Interviewer: The target is a nucleotidyltransferase from candidate phyla bacteria, with this sequence: MTERQRFSLELHEREGVVQPIVAQLAQHPEIFAIVLYGSFLDSETFRDIDLALLVDEHKLPPESFLEYELDLLEELAHLSKFPLDIRIVNRAPVLFRYAVTKGRVLFCRDERAWVEFCERTWGEYLDFEPVARLYIQELARG

The starting minibinder is: GFSPEELEAMDRRLEIMRLVAKSEKHLFKGELAKAKEALEADIPDPEYKELAALAKKAETEDELFDVIMDFVYRPPSQ

Predicted complex (target, then binder):
Amino acid sequence: MTERQRFSLELHEREGVVQPIVAQLAQHPEIFAIVLYGSFLDSETFRDIDLALLVDEHKLPPESFLEYELDLLEELAHLSKFPLDIRIVNRAPVLFRYAVTKGRVLFCRDERAWVEFCERTWGEYLDFEPVARLYIQELARG
Amino acid sequence: GFSPEELEAMDRRLEIMRLVAKSEKHLFKGELAKAKEALEADIPDPEYKELAALAKKAETEDELFDVIMDFVYRPPSQ
């Protein structure tokens, strides 16, 4: 297996790379928020542009999420200078959702939906990580 | 631009993910046998071969769904 290529781009140049992609994605009414995360956000090198989507499940049912992601990759291929990774975050595992809540929101159509998503994710993450809960409890006692 | 080798690798990744999507759609319909059959394609990719082996061992819809979700939502690249 050939190792995946890593790329380097100055942080100040990365906004211009992602902006056309975000502009196209924002035209999809079912997308509530677009979040940049992973190594493209904060590392010297990266393998792809990682974007997470929070979507409206009344317009896009969960059984169509993966196919929708792949259709978007094909739609957006011509706009991206680097490999693109698009993932719907709505029903992702808690650790993935938590990582996305720490990302940078590039577009938000429904701020309430985004805040509710973050609050739910952080509540579930604390239940998942009992050491973090014990630490918080100790701080409250002192 | 991308080299011919990079384009081929990207096409292979899309092929794999389309099979995963087909498998997941069958799971939403309660069709375990067809969901497993979707992942029986012979693709020369080590990560896919691991997925296919785990999918073959799955005995319930929940087991196969977990296998698919672990593959799809791996932690972000560093």
């Amino acid at each position: 297996m050939t190792e995946r290529q890593r790329f380097s781009l100055e942080l100040h140049e990365r906004e211009g790379v992602v902006q056309p992609i975000v502009a196209q994605l924002a035209q999809h009414p079912e997308i509530f928020a677009i979040v940049l995360y992973g190594s493209f956000l904060d590392s010297e090198t990266f393998r792809d542009i990682d974007l997470a989507l929070l979507v409206d499940e009344h317009k896009l049912p969960p059984e169509s999420f993966l196919e929708y992601e792949l259709d978007l990759l094909e739609e957006l291929a011509h706009l991206s200078k680097f490999p693109l990774d698009i993932r719907i975050v709505n029903r992702a595992p808690v650790l993935f959702r938590y990582a996305v809540t720490k990302g940078r929101v590039l577009f938000c159509r429904d701020e309430r939906a985004w805040v509710e998503f973050c609050e739910r994710t952080w509540g579930e993450y604390l239940d998942f990580e009992p050491v973090a809960r014990l630490y918080i409890q100790e701080l409250a006692r002192g | 631009g991308f080299s011919p080798e990079e384009l081929e690798a990207m096409d292979r990744r899309l092929e794999i993910m389309r099979l995963v999507a087909k498998s997941e759609k069958h799971l939403f319909k309660g069709e375990l046998a067809k969901a497993k059959e979707a992942l029986e394609a012979d693709i020369p990719d080590p990560e896919y071969k691991e997925l296919a082996a785990l999918a073959k061992k799955a005995e319930t819809e929940d087991e196969l769904f977990d296998v698919i979700m672990d593959f799809v939502y791996r932690p972000p690249s560093q």

Designer: The structures and binding effects here are all predicted rather than measured, and they could be mistaken.

Interviewer: Does P76S in the binder do anything to binding at all?

Designer: Not really, it's predicted to be neutral. Position 76 lies in the binder's tail, where neither proline nor the more flexible serine makes lasting contact with the target. We keep the starting design.

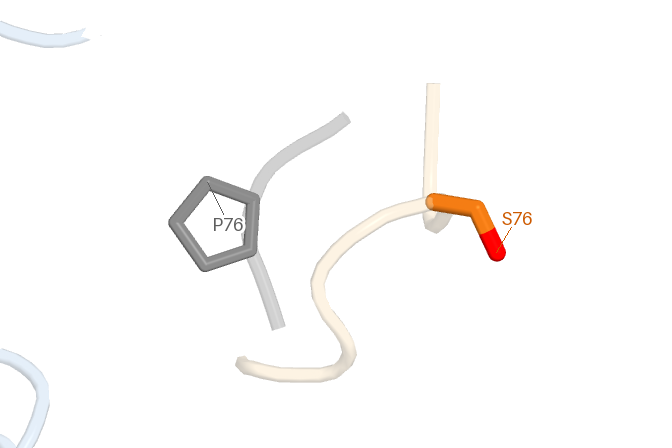
P76S, with the old binder laid onto the new pose, in the close-up colours of gray for the old side chain, orange for the new and blue for target residues, though none is near enough to draw here. In every panel, a dashed line is a polar contact in that particular model; some don't hold up in repeat predictions, and the text doesn't count them.

Interviewer: Does the Y73F mutant lose affinity for the target?

Designer: Yes, the predicted loss is large. Y73, in the binder's fourth helix, rests against target A92, P93 and F96 and hydrogen-bonds to the backbone of target I88. Phenylalanine keeps the ring but lacks the hydroxyl, and the mutant has no reliable placement on the target. The hydroxyl seems to matter, possibly through that bond, so tyrosine stays.

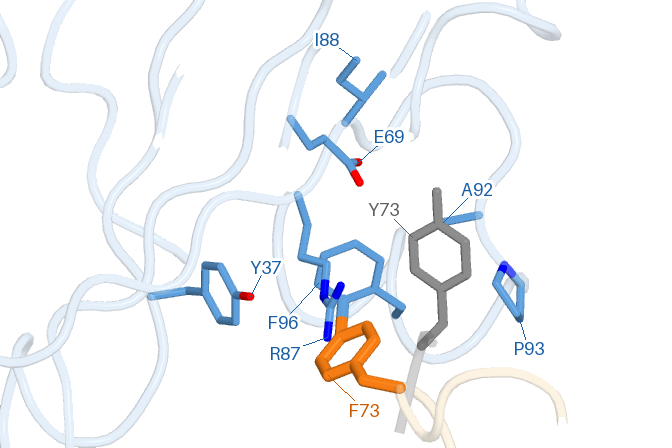
Y73F, with target Y37, E69, R87, I88, A92, P93 and F96.

Interviewer: Rate D45E: helps, hurts, or neutral?

Designer: It hurts badly in the prediction. D45 is in a binder loop and only grazes target M1. Glutamate has the same charge and is just one carbon longer, yet the modelled complex becomes uncertain. The contacts don't explain this, and we keep aspartate.

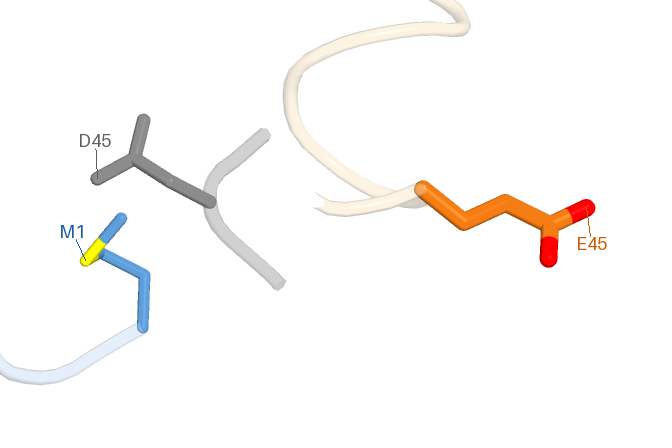
D45E laid onto the earlier design's pose, with target M1.

Interviewer: Would the binder bind better or worse after L14V?

Designer: Better, according to the prediction. L14, in the binder's first helix, brushes target L70 and L73, while the shorter valine brushes only L70. Elsewhere, binder V72 gains contact with target R87. Trimming the side chain may let the binder settle more snugly. This becomes the best design so far.

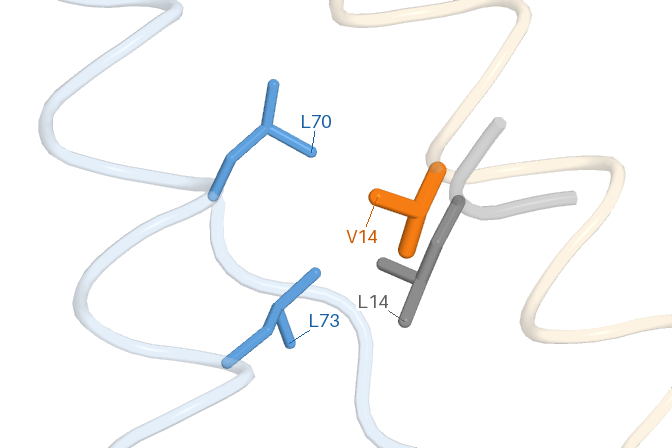
L14V, with target L70 and L73.

Interviewer: Is E6L+E24K+D45S a stronger binder than the best design so far?

Designer: No, it's predicted to be much weaker. In the binder's first helix, E6 only skims target Q5 and F7, whereas leucine lies against both and reaches target P83. Further along that helix, E24 leans on target L66, and lysine loses the contact while reversing the charge. Binder loop position 45 is clear of the target with either residue. The change at 24 is a plausible culprit, but the mutations come together, and all are dropped.

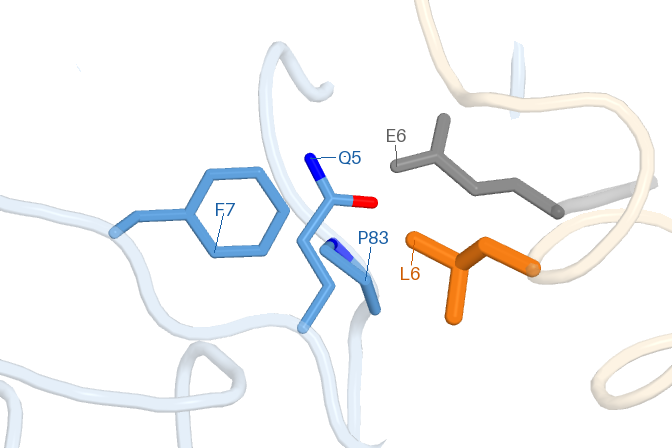
E6L, with target Q5, F7 and P83.

Interviewer: After A21I, does the binder hold the target more or less avidly?

Designer: Less avidly, the prediction suggests. A21, in the binder's first helix, sits against target L66, and isoleucine also reaches target E67 and L70. But although binder V14 gains contact with L70, binder M17 loses it, and binder R18 loses its salt bridge to target D71. The extra bulk probably shifts the helix at its neighbours' expense. Alanine stays.

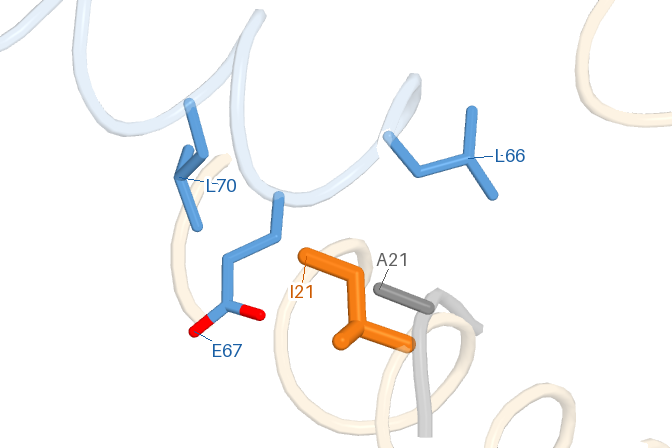
A21I, with target L66, E67 and L70.

Interviewer: Does F28I have any effect on binding?

Designer: Yes, it's predicted to weaken it greatly. F28, late in the binder's first helix, lies against target P62 and E63. With isoleucine, no dependable binding arrangement emerges. Flat aromatic rings stack well on proline, and a shorter, branched side chain probably can't cover that surface. We discard it.

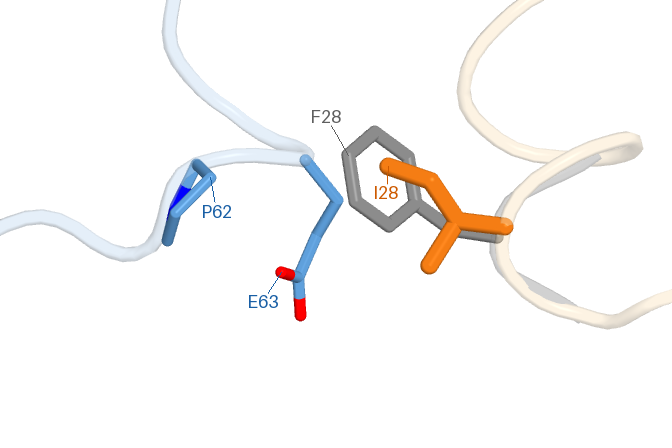
F28I laid onto the earlier design's pose, with target P62 and E63.

Interviewer: Does the R13A mutant lose affinity?

Designer: Yes, a great deal of predicted affinity is lost. R13, in the binder's first helix, is close to target R87, so removing it might be expected to relieve repulsion between positive charges. Instead, the binder's position on the target becomes uncertain. The contacts offer no explanation, though the arginine might support the binder's own fold. It stays.

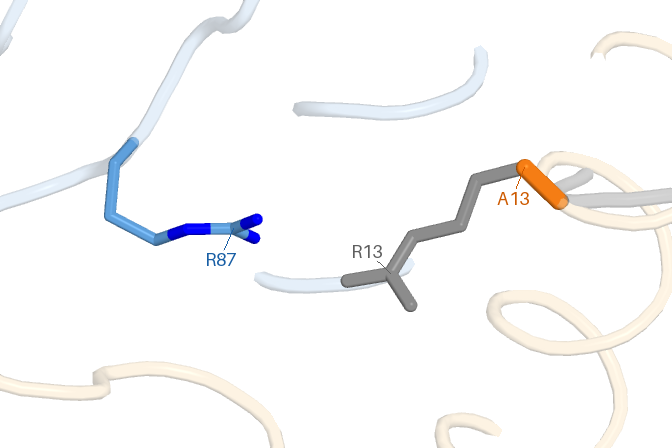
R13A laid onto the earlier design's pose, with target R87.

Interviewer: How would you rate F28Y: helpful, harmful, or neutral?

Designer: Very helpful, as modelled. Tyrosine meets the same target residues as phenylalanine, P62 and E63. It keeps the ring and adds a polar tip, which may suit a partly exposed spot beside a glutamate. No new hydrogen bond appears, however, so the contacts don't account for the size of the gain. This is now the best design so far.

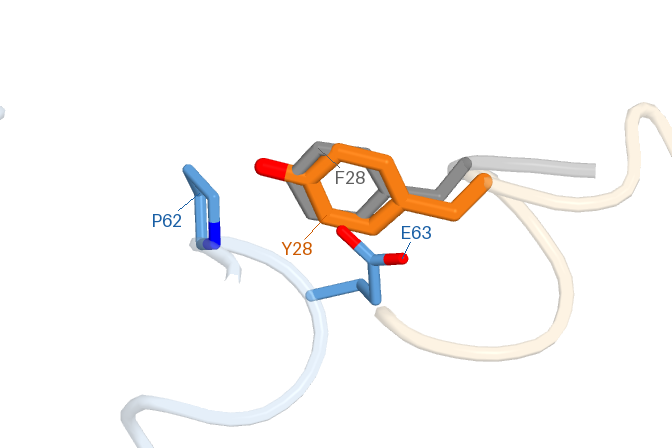
F28Y, with target P62 and E63.

Interviewer: Would binding be better or worse after E6L+D62A+M69E?

Designer: Better, the model suggests. Binder E6 by now rests on target F7, and leucine engages both Q5 and F7, a hydrophobic side chain being a natural partner for that ring. In the binder's fourth helix, position 62 stays off the target, while 69 goes from a methionine grazing target R91 to a glutamate lying against target P93.

The binder's front end also draws in: its F2 meets target F7, its S3 forms a backbone hydrogen bond with target Q5, and its M10 meets target P83. No single mutation can take the credit, and all three go into the best design so far. This also suggests that E24K or D45S, rather than E6L, caused the earlier loss.

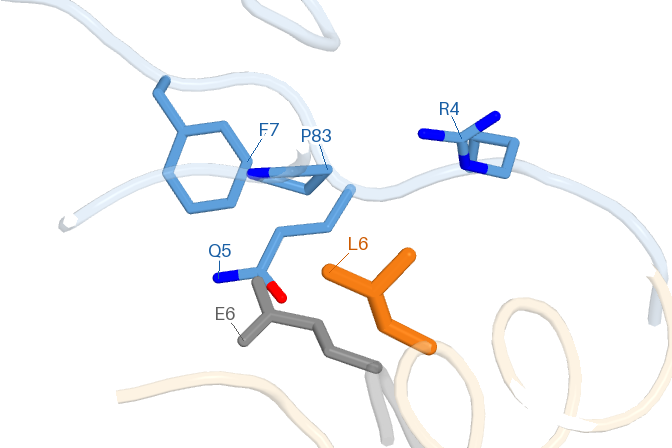
E6L, with target R4, Q5, F7 and P83.

Interviewer: Is the E24T mutant a stronger binder than the best design so far?

Designer: No, it's computed to be far weaker. Binder E24 lies against target L66, presumably using the carbon stretch of its side chain. With threonine, the complex can't be modelled convincingly. Threonine is shorter and less comfortable in a helix, but the long lysine also loses this contact, so glutamate's charge may matter too. We keep E24.

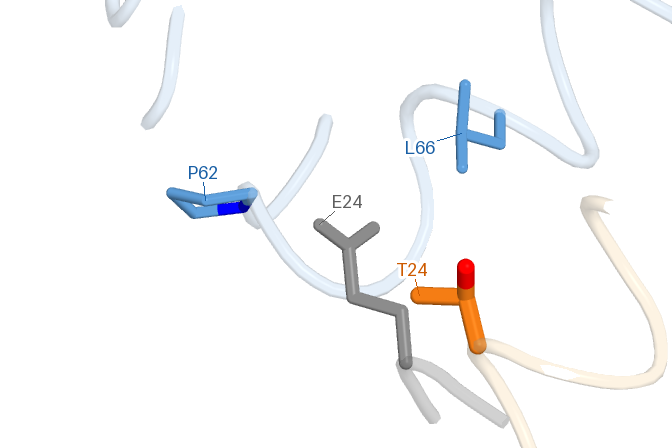
E24T, with target P62 and L66.

Interviewer: After L7E+K57A+Q78N, does it bind more or less avidly?

Designer: Apparently neither; predicted binding looks unchanged. Binder positions 7 and 57, in the first and third helices, stay clear of the target before and after. At the binder's tail, Q78 has no lasting contact, and asparagine just brushes target R6. Binder F2 loses target F7 and binder S3 loses its bond to target Q5, with no evident net cost. These mutations aren't carried forward.

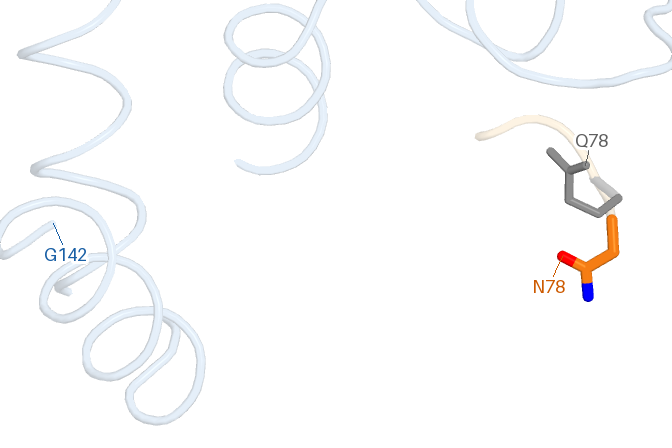
Q78N, with target G142.

Interviewer: Does V20A+A21V+E24N change binding at all?

Designer: Yes, it sharply weakens predicted binding. These positions in the binder's first helix all face target L66, with V20 touching it lightly and A21 and E24 more fully. The mutant has no trustworthy docked position. Enlarging 21 and replacing 24 are each unfavorable in other mutants, so either could contribute, but the effects can't be separated. None is kept.

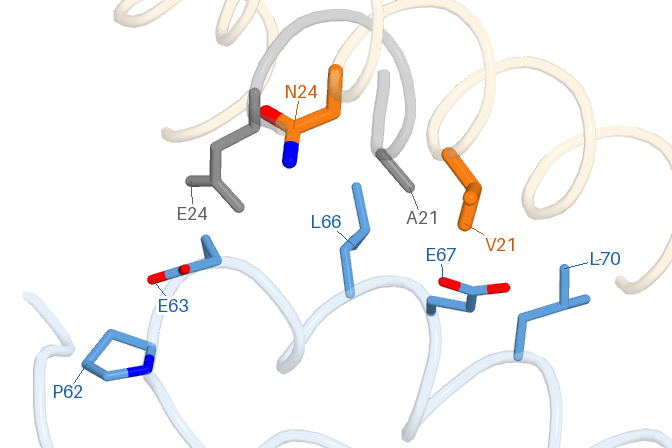
A21V and E24N, with target P62, E63, L66, E67 and L70.

Interviewer: Does L6K cost the binder affinity?

Designer: Yes, the expected cost is large. Binder L6 nestles against target Q5 and F7, and with lysine the binding arrangement is no longer well defined. Glutamate is tolerated here in the earlier designs, so charge as such is unlikely to be the whole problem. A positive charge near target R4 and R6 may be unwelcome, on top of losing leucine's hydrophobic fit. Leucine stays.

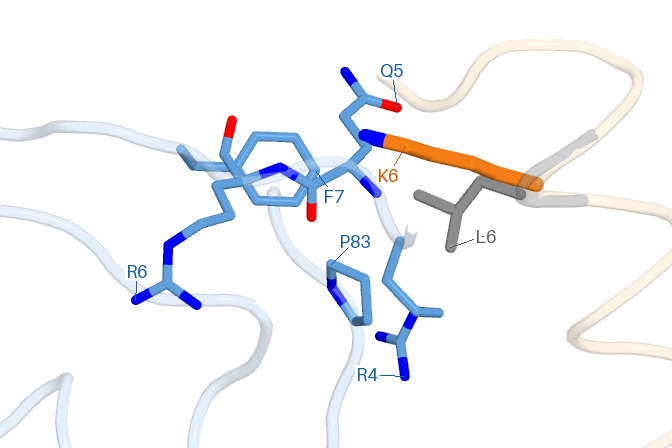
L6K laid onto the earlier design's pose, with target R4, Q5, R6, F7 and P83.

Interviewer: Rate L6Q+Y28R+Y73L: helps, hurts, or neutral?

Designer: It hurts severely, by prediction, leaving no credible model of the complex. The binder gives up L6 against target Q5 and F7, Y28 against target P62 and E63, and Y73 against target R87, A92, P93 and F96. The Y73 hydrogen bond to target I88 is no longer a steady feature by this stage, so that bond may not be the whole reason tyrosine suits the site. Losing both rings is a likely problem, but blame can't be divided, and we drop the set.

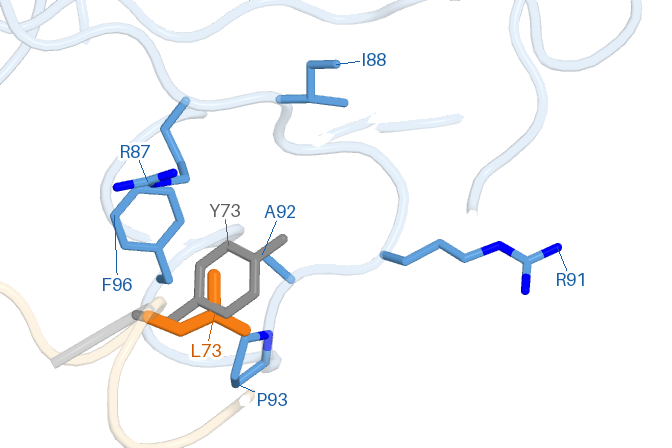
Y73L laid onto the earlier design's pose, with target R87, I88, R91, A92, P93 and F96.

Interviewer: Would it bind better or worse with F2P+R12M+E24T?

Designer: Much worse, going by the prediction, and where the binder sits becomes unclear. F2, in the binder's opening loop, lies among target F7, K81, F82 and P83, a patch that proline probably can't fill. R12, in the binder's first helix, has no regular target partner, and binder E24 rests on target L66. Since E24T alone does similar damage, this tells us little about the other two mutations. All are set aside.

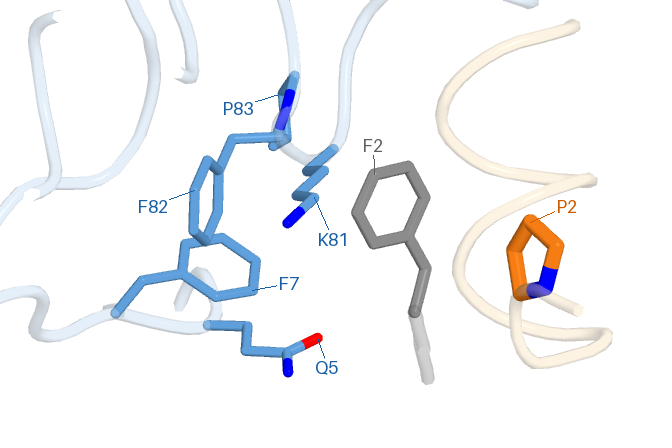
F2P laid onto the earlier design's pose, with target Q5, F7, K81, F82 and P83.

Interviewer: Is G1S+F2M+L6K a stronger binder than the best design so far?

Designer: No, far weaker in the model. Binder G1 grazes target Q5, and serine loses that touch. Methionine holds none of F2's contacts with target F7, K81, F82 and P83, and lysine only skims target E3 and Q5 where leucine rested on Q5 and F7. Binder S3 and M10 also lose their partners, and binder R13 moves away from target R87. The front end seems to peel off. L6K is very damaging alone, so we can't judge the others separately, and we keep none.

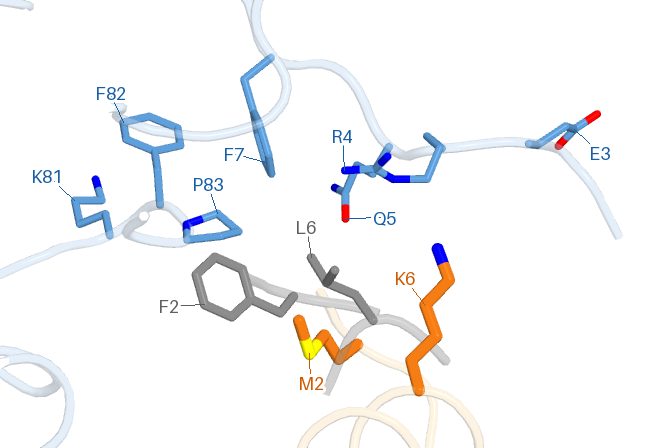
L6K and F2M, with target E3, R4, Q5, F7, K81, F82 and P83.

Interviewer: After S23A, is binding more or less avid?

Designer: Neither, it seems; the prediction is about the same. Position 23 is in the binder's first helix, but neither serine nor alanine engages the target. Alanine generally favors helices, yet brings no visible benefit here, so serine stays.

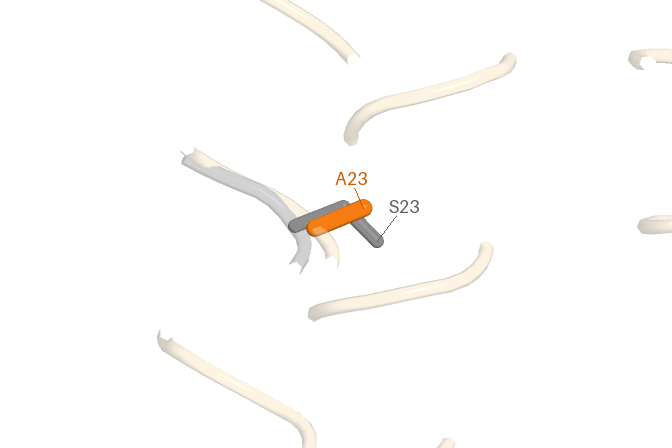
S23A, with no target residue near enough to draw.

Interviewer: Does E5P do anything to binding?

Designer: Not really, it's computed to be neutral. Binder position 5 has no persistent target contact with either residue, and it lies near the start of the first helix, where proline is often tolerated. Binder S3 loses its backbone bond to target Q5, again without apparent cost. The mutation isn't adopted.

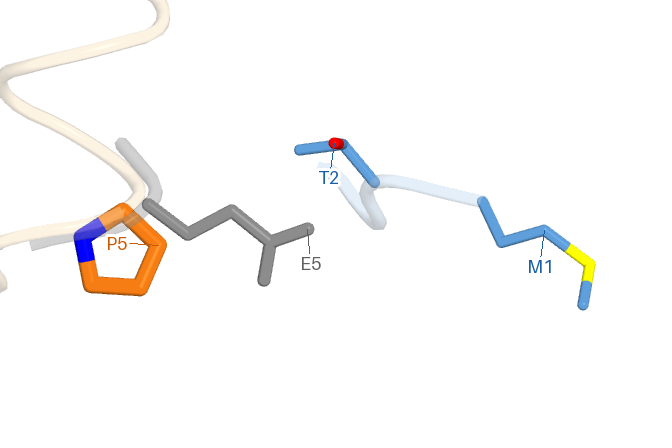
E5P, with target M1 and T2.

Interviewer: Which design comes out best overall?

Designer: The one carrying E6L+L14V+F28Y+D62A+M69E. It's predicted to bind far better than the starting design, with a confidently modelled interface. Its sequence is: GFSPELLEAMDRRVEIMRLVAKSEKHLYKGELAKAKEALEADIPDPEYKELAALAKKAETEAELFDVIEDFVYRPPSQ

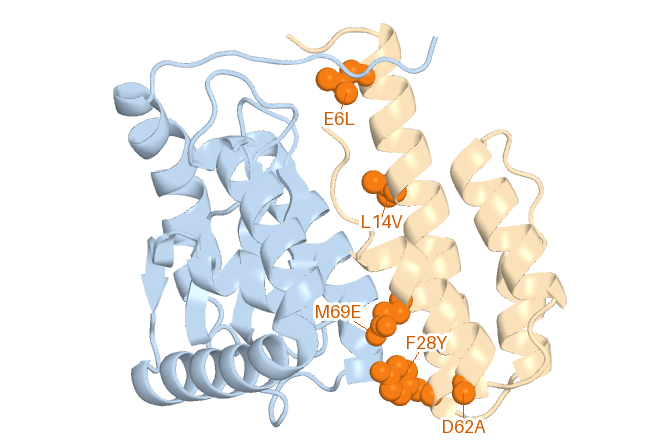
The whole final complex, with the target in pale blue, the binder in pale orange and the side chains that differ from the start as orange spheres.

Interviewer: What does this target want from a binder?

Designer: The predictions favor a long helix laid along the target's P62 to E74 stretch. Around target L66 and L70, that means binder M17, a small alanine at 21, glutamate at 24, and valine rather than leucine at 14. Positive side chains complement the acidic residues alongside, with binder R18 pairing with target D71 and E74, and binder K25 with target E67. Binder position 28 needs an aromatic ring against target P62 and E63, preferably tyrosine.

On the binder's fourth helix, the predictions favor tyrosine at 73, hydroxyl included, against target R87, A92, P93 and F96. Beside it, binder V72 meets target L66 and R87, and binder E69 meets target P93. At the front end, the hydrophobic binder residues F2, L6 and M10 cover the target patch around F7, F82 and P83, though the individual contributions of F2 and M10 are untested.

In the binder, the predictions argue against extra bulk at 21, lysine at 6, replacing E24 or either tyrosine, and the harmless-looking R13A and D45E. Changes at binder positions 5, 7, 23, 57, 76 and 78, which have little or no target contact, make little predicted difference.